The surface this nanobody covers on its target, a DUF6398 domain-containing protein from Bacillales, is made mostly of loops, with helices alongside. Several phenylalanines, a proline and a histidine offer rings to rest against, with polar and charged side chains scattered among them.

The target sequence is: MKDPKMLEKKEQLLQLVRGFCQEYLDEDYGQLSCKMVEKLGRKRTVPFMSGKLEIWAAGIIHAIGTINFLFDKSFEPYVSVHDICEYYGAAQSTTSQKSKLLRDMFKMGHFGGEFATQVSEQNNPFNKLISVNGIIVSDDFFEK

The starting nanobody is: EVQLVESGGGLVQAGGSLRLSCVASGITLGDYTNAWYRQPPGNERDWVATINNDTNTLADSVKGRFTVSRDNAKNTLYLQMNSLEPEDTATYYCWDFRNRIWGQGTLVTVSS

Predicted starting complex, target first:
């Protein structure tokens, strides 16, 4: 039986991550952030039941951003770590610690993982993505 | 001309340490995204570590043993490898995502 307080906190956390992604990022980040909240809510001990939800939201955005190109100005979208922390009212050190906890928990790497953005997949040096009439397809599409 | 040159590889006993360097010329590494990859003999090139602005990530297989860092004054990317295992035997490459360029690679051999 699901705890009603857990469901309420989960919905609040979903709204927090959606708000930032909708305003400053994109649909890809929004979907990945919400996916992470849902996975946290399915754990036997739900981590966001303790601590401030704003710190969890900052940690989630930071964790997903870290394994993608969020903090690199040469890619879109771009925000700084400071921008995330200012939005949520969280300290950078606290955000970084939560981010590392989440990255370790979900075994997050830079490519091929369930939290990789489309930009990250397109920039994987071993994905041979090519454009065919404006549609991006893998290079193995043409092997036969 | 844009160039990445790795160095610091060699033969080392299991449990030992090495520090790899990747010196960039023709570009500034700065606050952009760089990575280390490795190619074990007879296998595909695998991701090892990525560094950008103030964050870095490591592959699960090297967490706790390897550290990635960058010295912007020397325009150099580093990989500190501790507690080396025979499975770490590979040619190690640095990669720059912005310019999409590989270094030449440096061979690391870990003997048991």
């Amino acid at each position: 039986m699901k705890d009603p307080k857990m469901l309420e906190k989960k919905e609040q956390l979903l709204q927090l991550v959606r708000g930032f992604c909708q305003e400053y990022l994109d649909e890809d980040y929004g979907q990945l952030s919400c996916k992470m909240v849902e996975k946290l809510g399915r754990k036997r001990t739900v981590p966001f039941m303790s601590g401030k939800l704003e710190i969890w939201a900052a940690g989630i955005i930071h964790a997903i951003g870290t394994i993608n190109f969020l903090f690199d100005k040469s890619f879109e979208p771009y925000v700084s770590v400071h921008d995330i922390c200012e939005y949520y009212g969280a300290a950078q050190s606290t955000t970084s610690q939560k981010s590392k906890l989440l990255r370790d928990m979900f075994k997050m790497g830079h490519f091929g993982g369930e939290f990789a953005t489309q930009v990250s997949e397109q920039n994987n040096p071993f994905n041979k993505l090519i454009s065919v009439n404006g549609i991006i397809v893998s290079d193995d599409f043409f092997e036969k | 001309e844009v160039q990445l040159v790795e160095s610091g590889g060699g033969l080392v006993q299991a449990g030992g340490s090495l520090r790899l360097s990747c010196v960039a010329s023709g570009i500034t590494l700065g606050d952009y995204t760089n990575a280390w990859y490795r190619q074990p003999p007879g296998n595909e090139r695998d991701w090892v570590a990525t560094i950008n602005n103030d964050t870095n990530t490591l592959a699960d297989s090297v967490k706790g043993r390897f550290t990635v860092s960058r010295d912007n004054a020397k325009n150099t990317l580093y990989l500190q490898m501790n507690s080396l295992e025979p499975e770490d035997t590979a040619t190690y490459y640095c990669w720059d995502f912005r310019n999409r360029i590989w270094g030449q690679g440096t061979l690391v051999t870990v003997s048991s």

Nothing here has been measured: the structures and all effects on binding are a model's predictions. Numbering runs sequentially along each chain, without an antibody scheme.

At the start, the binder's CDR1 and CDR3 loops meet the target's F69–F75 stretch, while CDR2 lies by target F71 and H110. Framework residues Y37, R45 and W102 cover the target's P125–F126 patch. In each round, a script mutates the current lead, the best design so far.

Do Y32->R, N52->I, N53->E and T57->K leave binding intact? No, they are predicted to impair it severely. In CDR1, Y32 had rested against target D72 and S74. In CDR2, N52 and N53 had grazed target F71, and T57 had brushed target T66, I67, R103 and H110. The variant cannot be placed reliably. A lysine near the positive R103 may be unwelcome, but any of the mutations could be responsible.

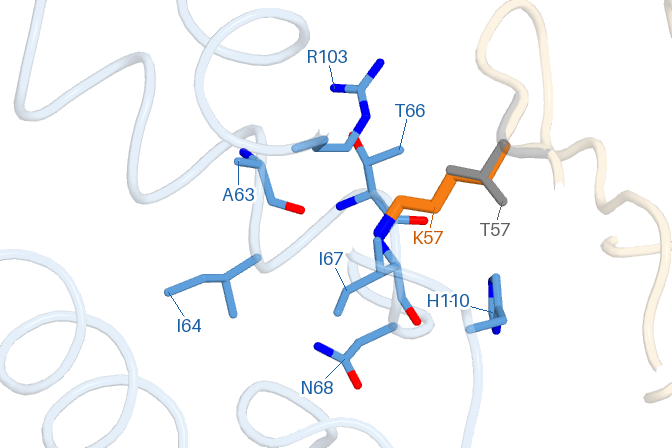
T57->K overlaid on the earlier pose near target T66, I67, R103 and H110, with the old side chain gray, the new one orange and target residues blue. Throughout, dashed lines are the polar contacts of just the one model drawn; some don't hold up in repeat predictions, and the text doesn't count them.

Do Y32->K, T50->Y, W95->F and F97->E tend to improve or spoil binding? They spoil it badly in the model, leaving no trustworthy pose. Besides Y32, they disturb T50 against target H110, W95 against target P125, and F97 among target F69, F75 and F111. Putting a charged glutamate among those rings looks costly, although this round cannot single it out.

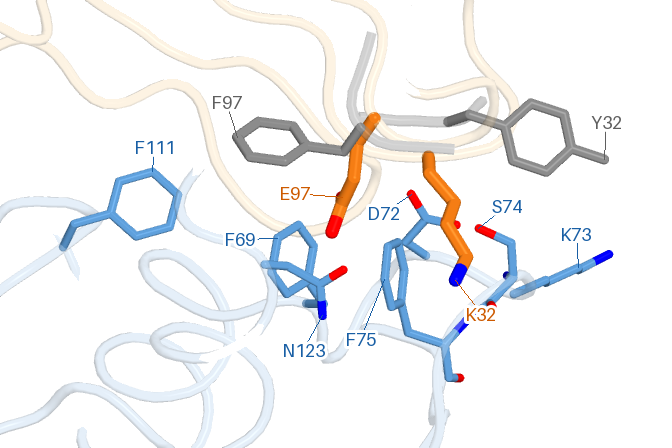
F97->E and Y32->K overlaid on the earlier pose, near target F69, D72, S74, F75 and F111.

Is binding lower or higher after N52->I, D54->E, T55->V and T57->L? Higher, by prediction, and this CDR2 variant becomes the current lead. I52 settles against target F71, and L57 against target T66, I67, R103 and H110, where their predecessors only brushed the surface. V55 trades target F71 for T66, and E54 just reaches target Q92. Better hydrophobic coverage is a plausible reason, with the credit belonging to the set.

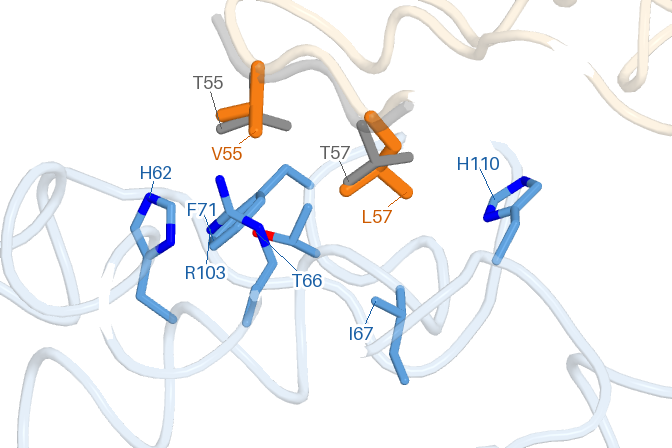
T57->L and T55->V beside target T66, I67, F71, R103 and H110.

Do Y32->W and R98->G weaken or strengthen binding? They greatly weaken predicted binding. Y32 and CDR3's R98 had both leaned on target S74, and no dependable arrangement emerges without them. Tryptophan may be too bulky here, or glycine may loosen CDR3 while removing its contact with the serine.

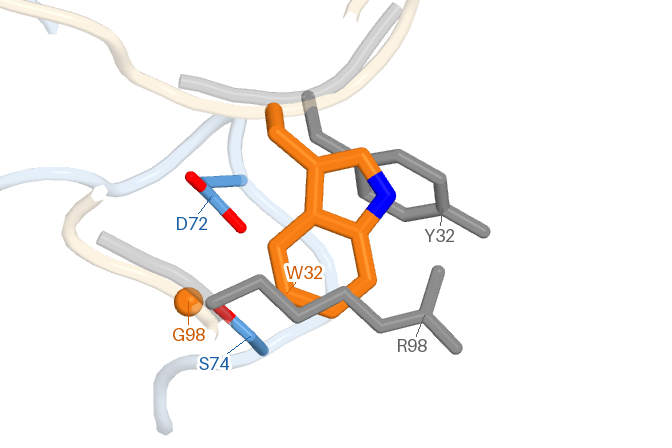
Y32->W and R98->G beside target D72 and S74.

What happens to predicted affinity with T33->I? It falls sharply. This CDR1 threonine had touched target F69 and hydrogen-bonded to target D72 through both backbone and side chain. Isoleucine is similarly branched but larger, and has no hydroxyl. Losing that polar anchor probably matters, though the new pose is too uncertain to inspect.

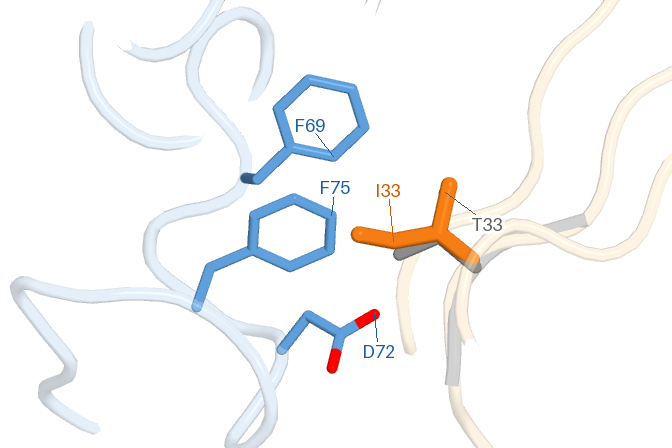
T33->I overlaid on the earlier pose, near target F69, D72 and F75.

Should the pairing of T50->P and I52->V be avoided? Yes, modelled binding drops steeply. These CDR2 positions had covered target H110 and F71 respectively, and the variant finds no convincing fit. Proline could distort the backbone leading into the loop, while the shorter valine may reach F71 less well.

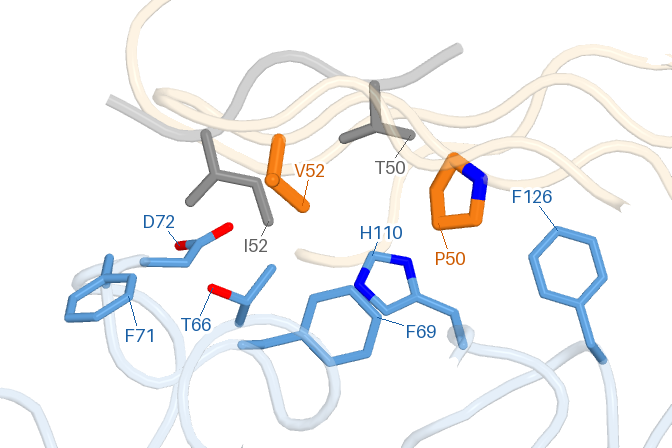
I52->V and T50->P near target T66, F69, F71 and H110.

Do I52->N and V55->Y leave binding intact? No, predicted binding suffers. Y55 keeps the contact with target T66, hydrogen-bonds to its backbone and reaches target F71, but N52 loses its hold on that ring. The binder also shifts, bringing E54 onto F71 and taking Y32 off target D72. The new hydrogen bond apparently does not make up for what is lost.

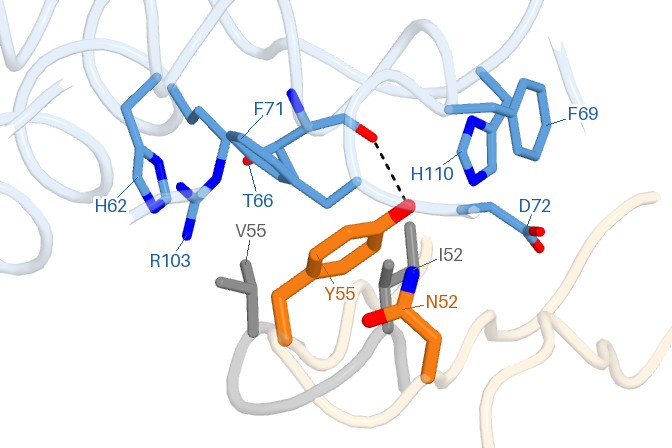
V55->Y and I52->N near target H62, T66, F69 and F71.

Does F97->S tend to improve or spoil binding? It tends to spoil it in the model. In the current lead, this CDR3 ring nestles among target F69, F75, H110 and F111. Serine retains only F75 and adds a hydrogen bond to target D72. As the binder moves, R100 bonds to the backbone of target S74 and R98 lets go of that residue. Polar bonds seem a poor exchange for filling an aromatic pocket.

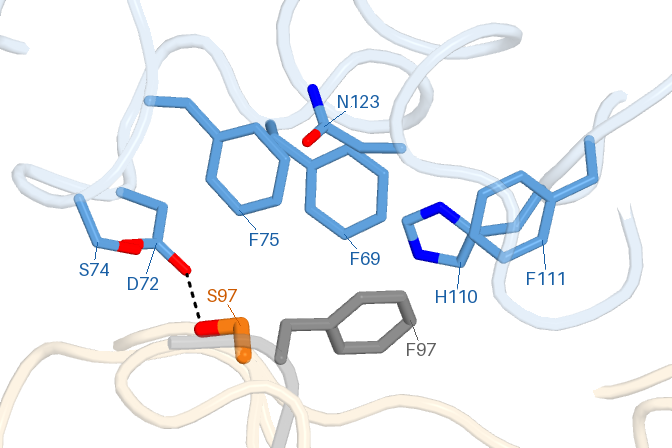
F97->S among target F69, D72, F75, H110 and F111.

Is binding lower or higher after N56->E and R98->L? It is predicted to be higher, and both mutations join the current lead. N56 in CDR2 had only skimmed target R103, whereas E56 hydrogen-bonds to it through the binder's backbone. L98 touches target S74 as arginine did. Elsewhere, N53 now lies against target F71 and bonds to its backbone, and L57 reaches target G109. A better-seated CDR2 may explain the gain.

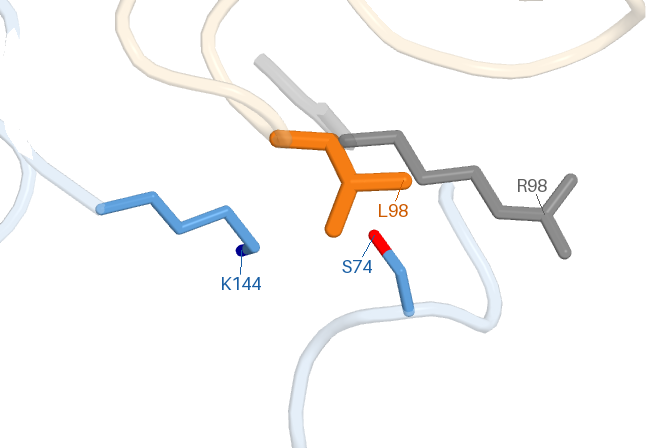
R98->L with target S74 and K144.

Does N99->E weaken or strengthen binding? It weakens computed binding considerably. Neither side chain holds a lasting contact with the target from this CDR3 position, so the contacts do not explain the loss. The added negative charge might affect the loop itself.

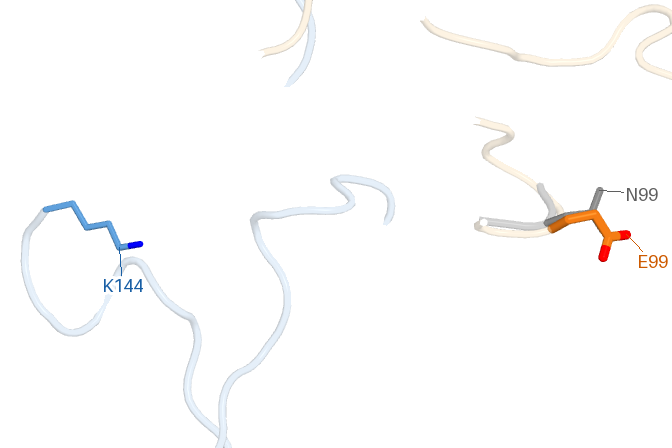
N99->E with target K144.

How does predicted affinity respond to G30->S? It falls a long way. Neither residue at this CDR1 position engages the target, but the binder shifts. D31 gains a salt bridge to target K73 and Y37 moves from target P125 to L129, while T33 loses target F69 and R45 loses target F126. Glycine may permit a backbone shape that serine disfavors, with effects across the interface.

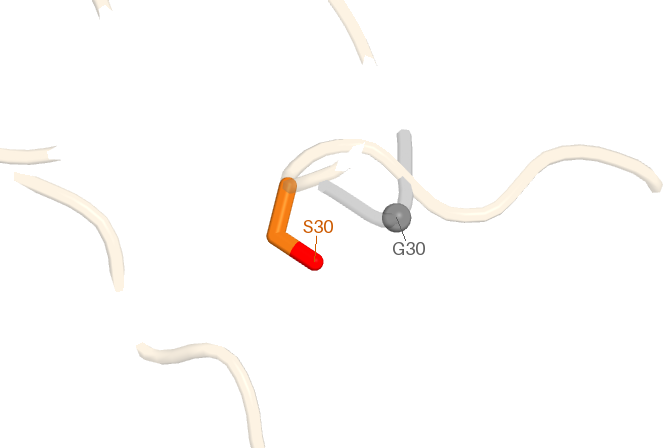
G30->S, with no target residue close enough to draw.

Should Y32->R on its own be avoided? Yes, expected binding drops heavily. Where tyrosine lay against target D72 and S74, arginine makes only glancing contact, despite the aspartate's opposite charge. F97 picks up target H110, but I52 loses target T66 and N53 releases target F71. The flat ring seems to help seat the neighboring CDR2 as well.

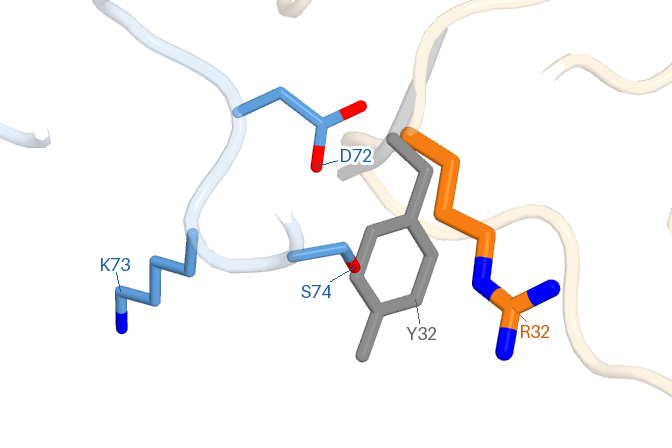
Y32->R beside target D72, K73 and S74.

Do T50->S, N53->Y, W95->F and R100->Y leave binding intact? No, the prediction is far worse, with no reliable placement. T50 had hydrogen-bonded to target H110, and N53 to the backbone of target F71. W95 had covered target P125, while R100 skirted target Q122 to P125. Disrupted hydrogen bonds or a smaller ring over the proline could each contribute.

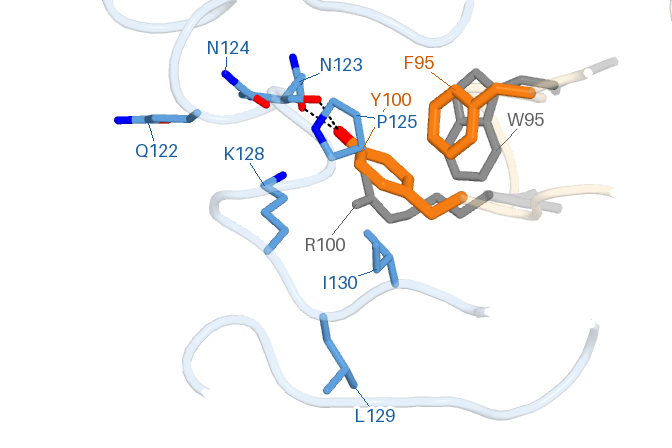
R100->Y and W95->F near target Q122, N123, N124 and P125.

Do T33->F and I52->N tend to improve or spoil binding? They spoil predicted binding severely, and the pose is left unresolved. Phenylalanine cannot supply T33's side-chain hydrogen bond to target D72, echoing the isoleucine result. Asparagine also removes the greasy surface that I52 presents to target T66, F69 and F71, so the blame may be shared.

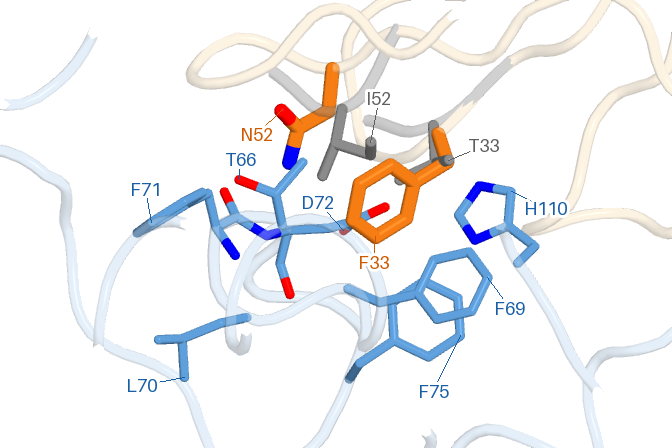
T33->F and I52->N overlaid on the earlier pose, near target T66, F69, F71 and D72.

Is binding lower or higher after N99->D? Much lower, the model says. Again, position 99 has no stable target contact before or after. With aspartate and glutamate faring alike, negative charge is a likelier culprit than side-chain length, though the contacts reveal no mechanism.

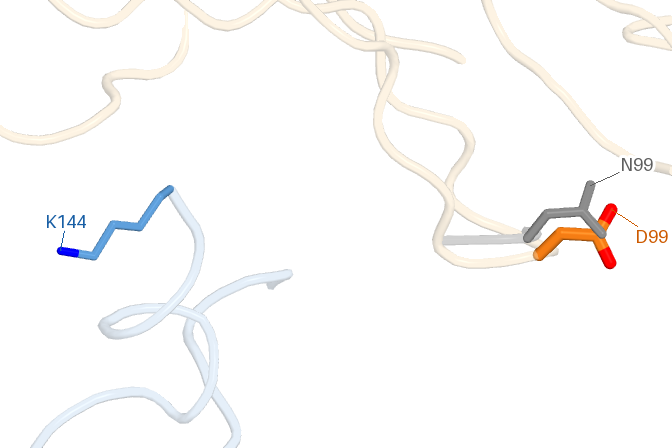
N99->D with target K144.

Does L98->R weaken or strengthen binding? It strengthens predicted binding, so the original arginine returns to the current lead. Both side chains rest on target S74, leaving the gain unexplained by contacts, although arginine may suit this polar spot better. The result also points to N56->E as the useful half of the earlier pair.

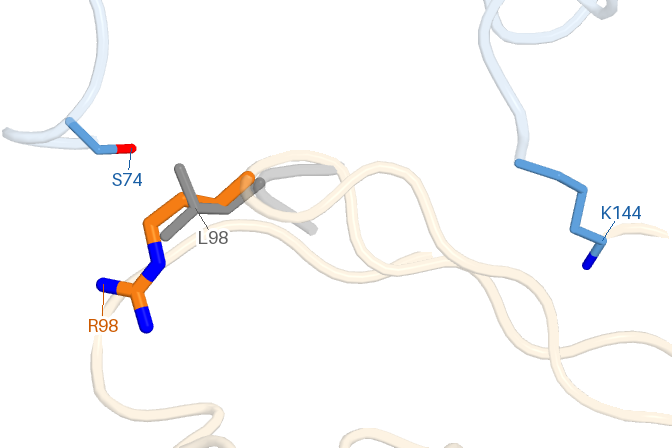
L98->R with target S74 and K144.

What happens to predicted affinity with N53->V, V55->Q, L57->S and F97->M? It plunges. V53 loses target F71. Q55 replaces packing with hydrogen bonds to target H62 and T66, and S57 gives up leucine's broad footprint for a bond to target R103. M97 keeps target F69 and F75 but loses F111 and N123. The binder shifts too, taking Y37 off target P125. Lost hydrophobic fit is a reasonable reading of the combined result.

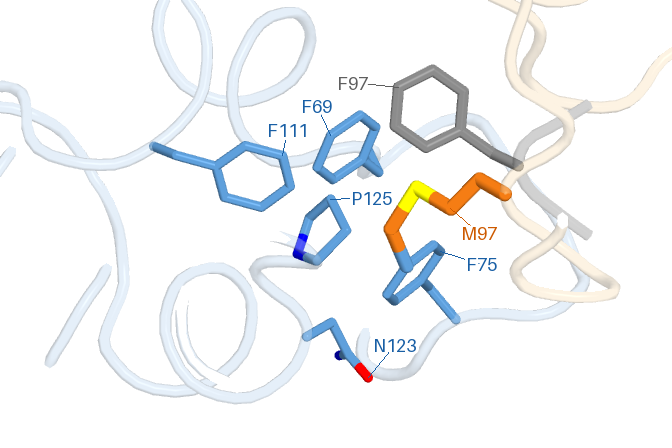
F97->M among target F69, F75, F111 and N123.

Should F97->Q be avoided? Yes, modelled binding drops. Glutamine touches target F75 and P125 but gives up F69, F111 and N123. In the shifted pose, W47 and W102 find new partners, while Y37, R45 and T50 lose target P125, F126 and H110 respectively. Like serine, this polar side chain appears unable to stand in for the ring.

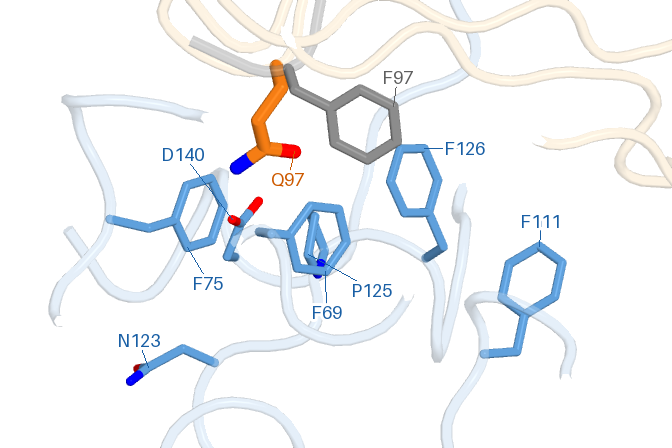
F97->Q among target F69, F75, F111, N123 and P125.

The best design overall is the one produced by restoring R98. It carries N52->I, D54->E, T55->V, N56->E and T57->L, all in CDR2. Its interface is modelled with confidence, and its predicted binding is far better than that of the starting nanobody.

Its sequence is: EVQLVESGGGLVQAGGSLRLSCVASGITLGDYTNAWYRQPPGNERDWVATIINEVELLADSVKGRFTVSRDNAKNTLYLQMNSLEPEDTATYYCWDFRNRIWGQGTLVTVSS

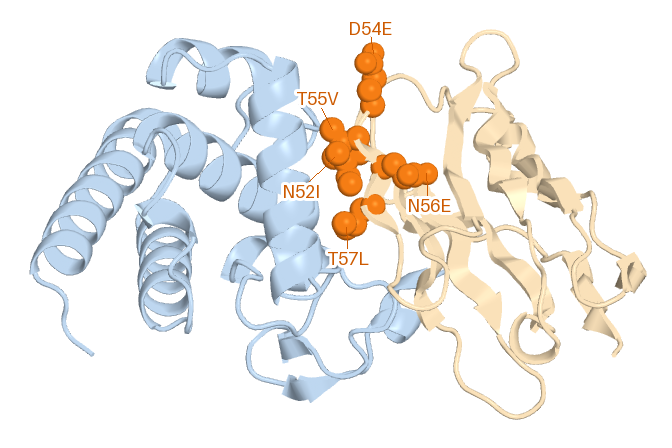
The whole final complex, with the target pale blue, the binder pale orange and the side chains that differ from the start as orange spheres.

For this target, the predictions favor a CDR2 with aliphatic side chains: I52, V55 and L57 together cover the patch around target T66, I67, F71 and H110. Hydrogen bonds accompany them, from T50 to target H110 and from N53 to the backbone of target F71, and glutamate is preferred to asparagine at binder position 56, near target R103.

They also favor keeping the original anchors: aromatic F97 among target F69, F75 and F111, the small hydroxyl-bearing T33 at target D72, Y32's ring beside it, and arginine over leucine at position 98. Binder Y37, R45, W95 and W102 cover the target's P125–F126 patch, and K63 pairs with target D104, though none of these is tested alone.

The changes to avoid, on these predictions, are polar replacements for F97, larger hydrophobic residues at 33, arginine at 32, serine in place of G30 and an acidic residue at 99. Positions 30 and 99 deserve that care even though neither makes lasting contact with the target.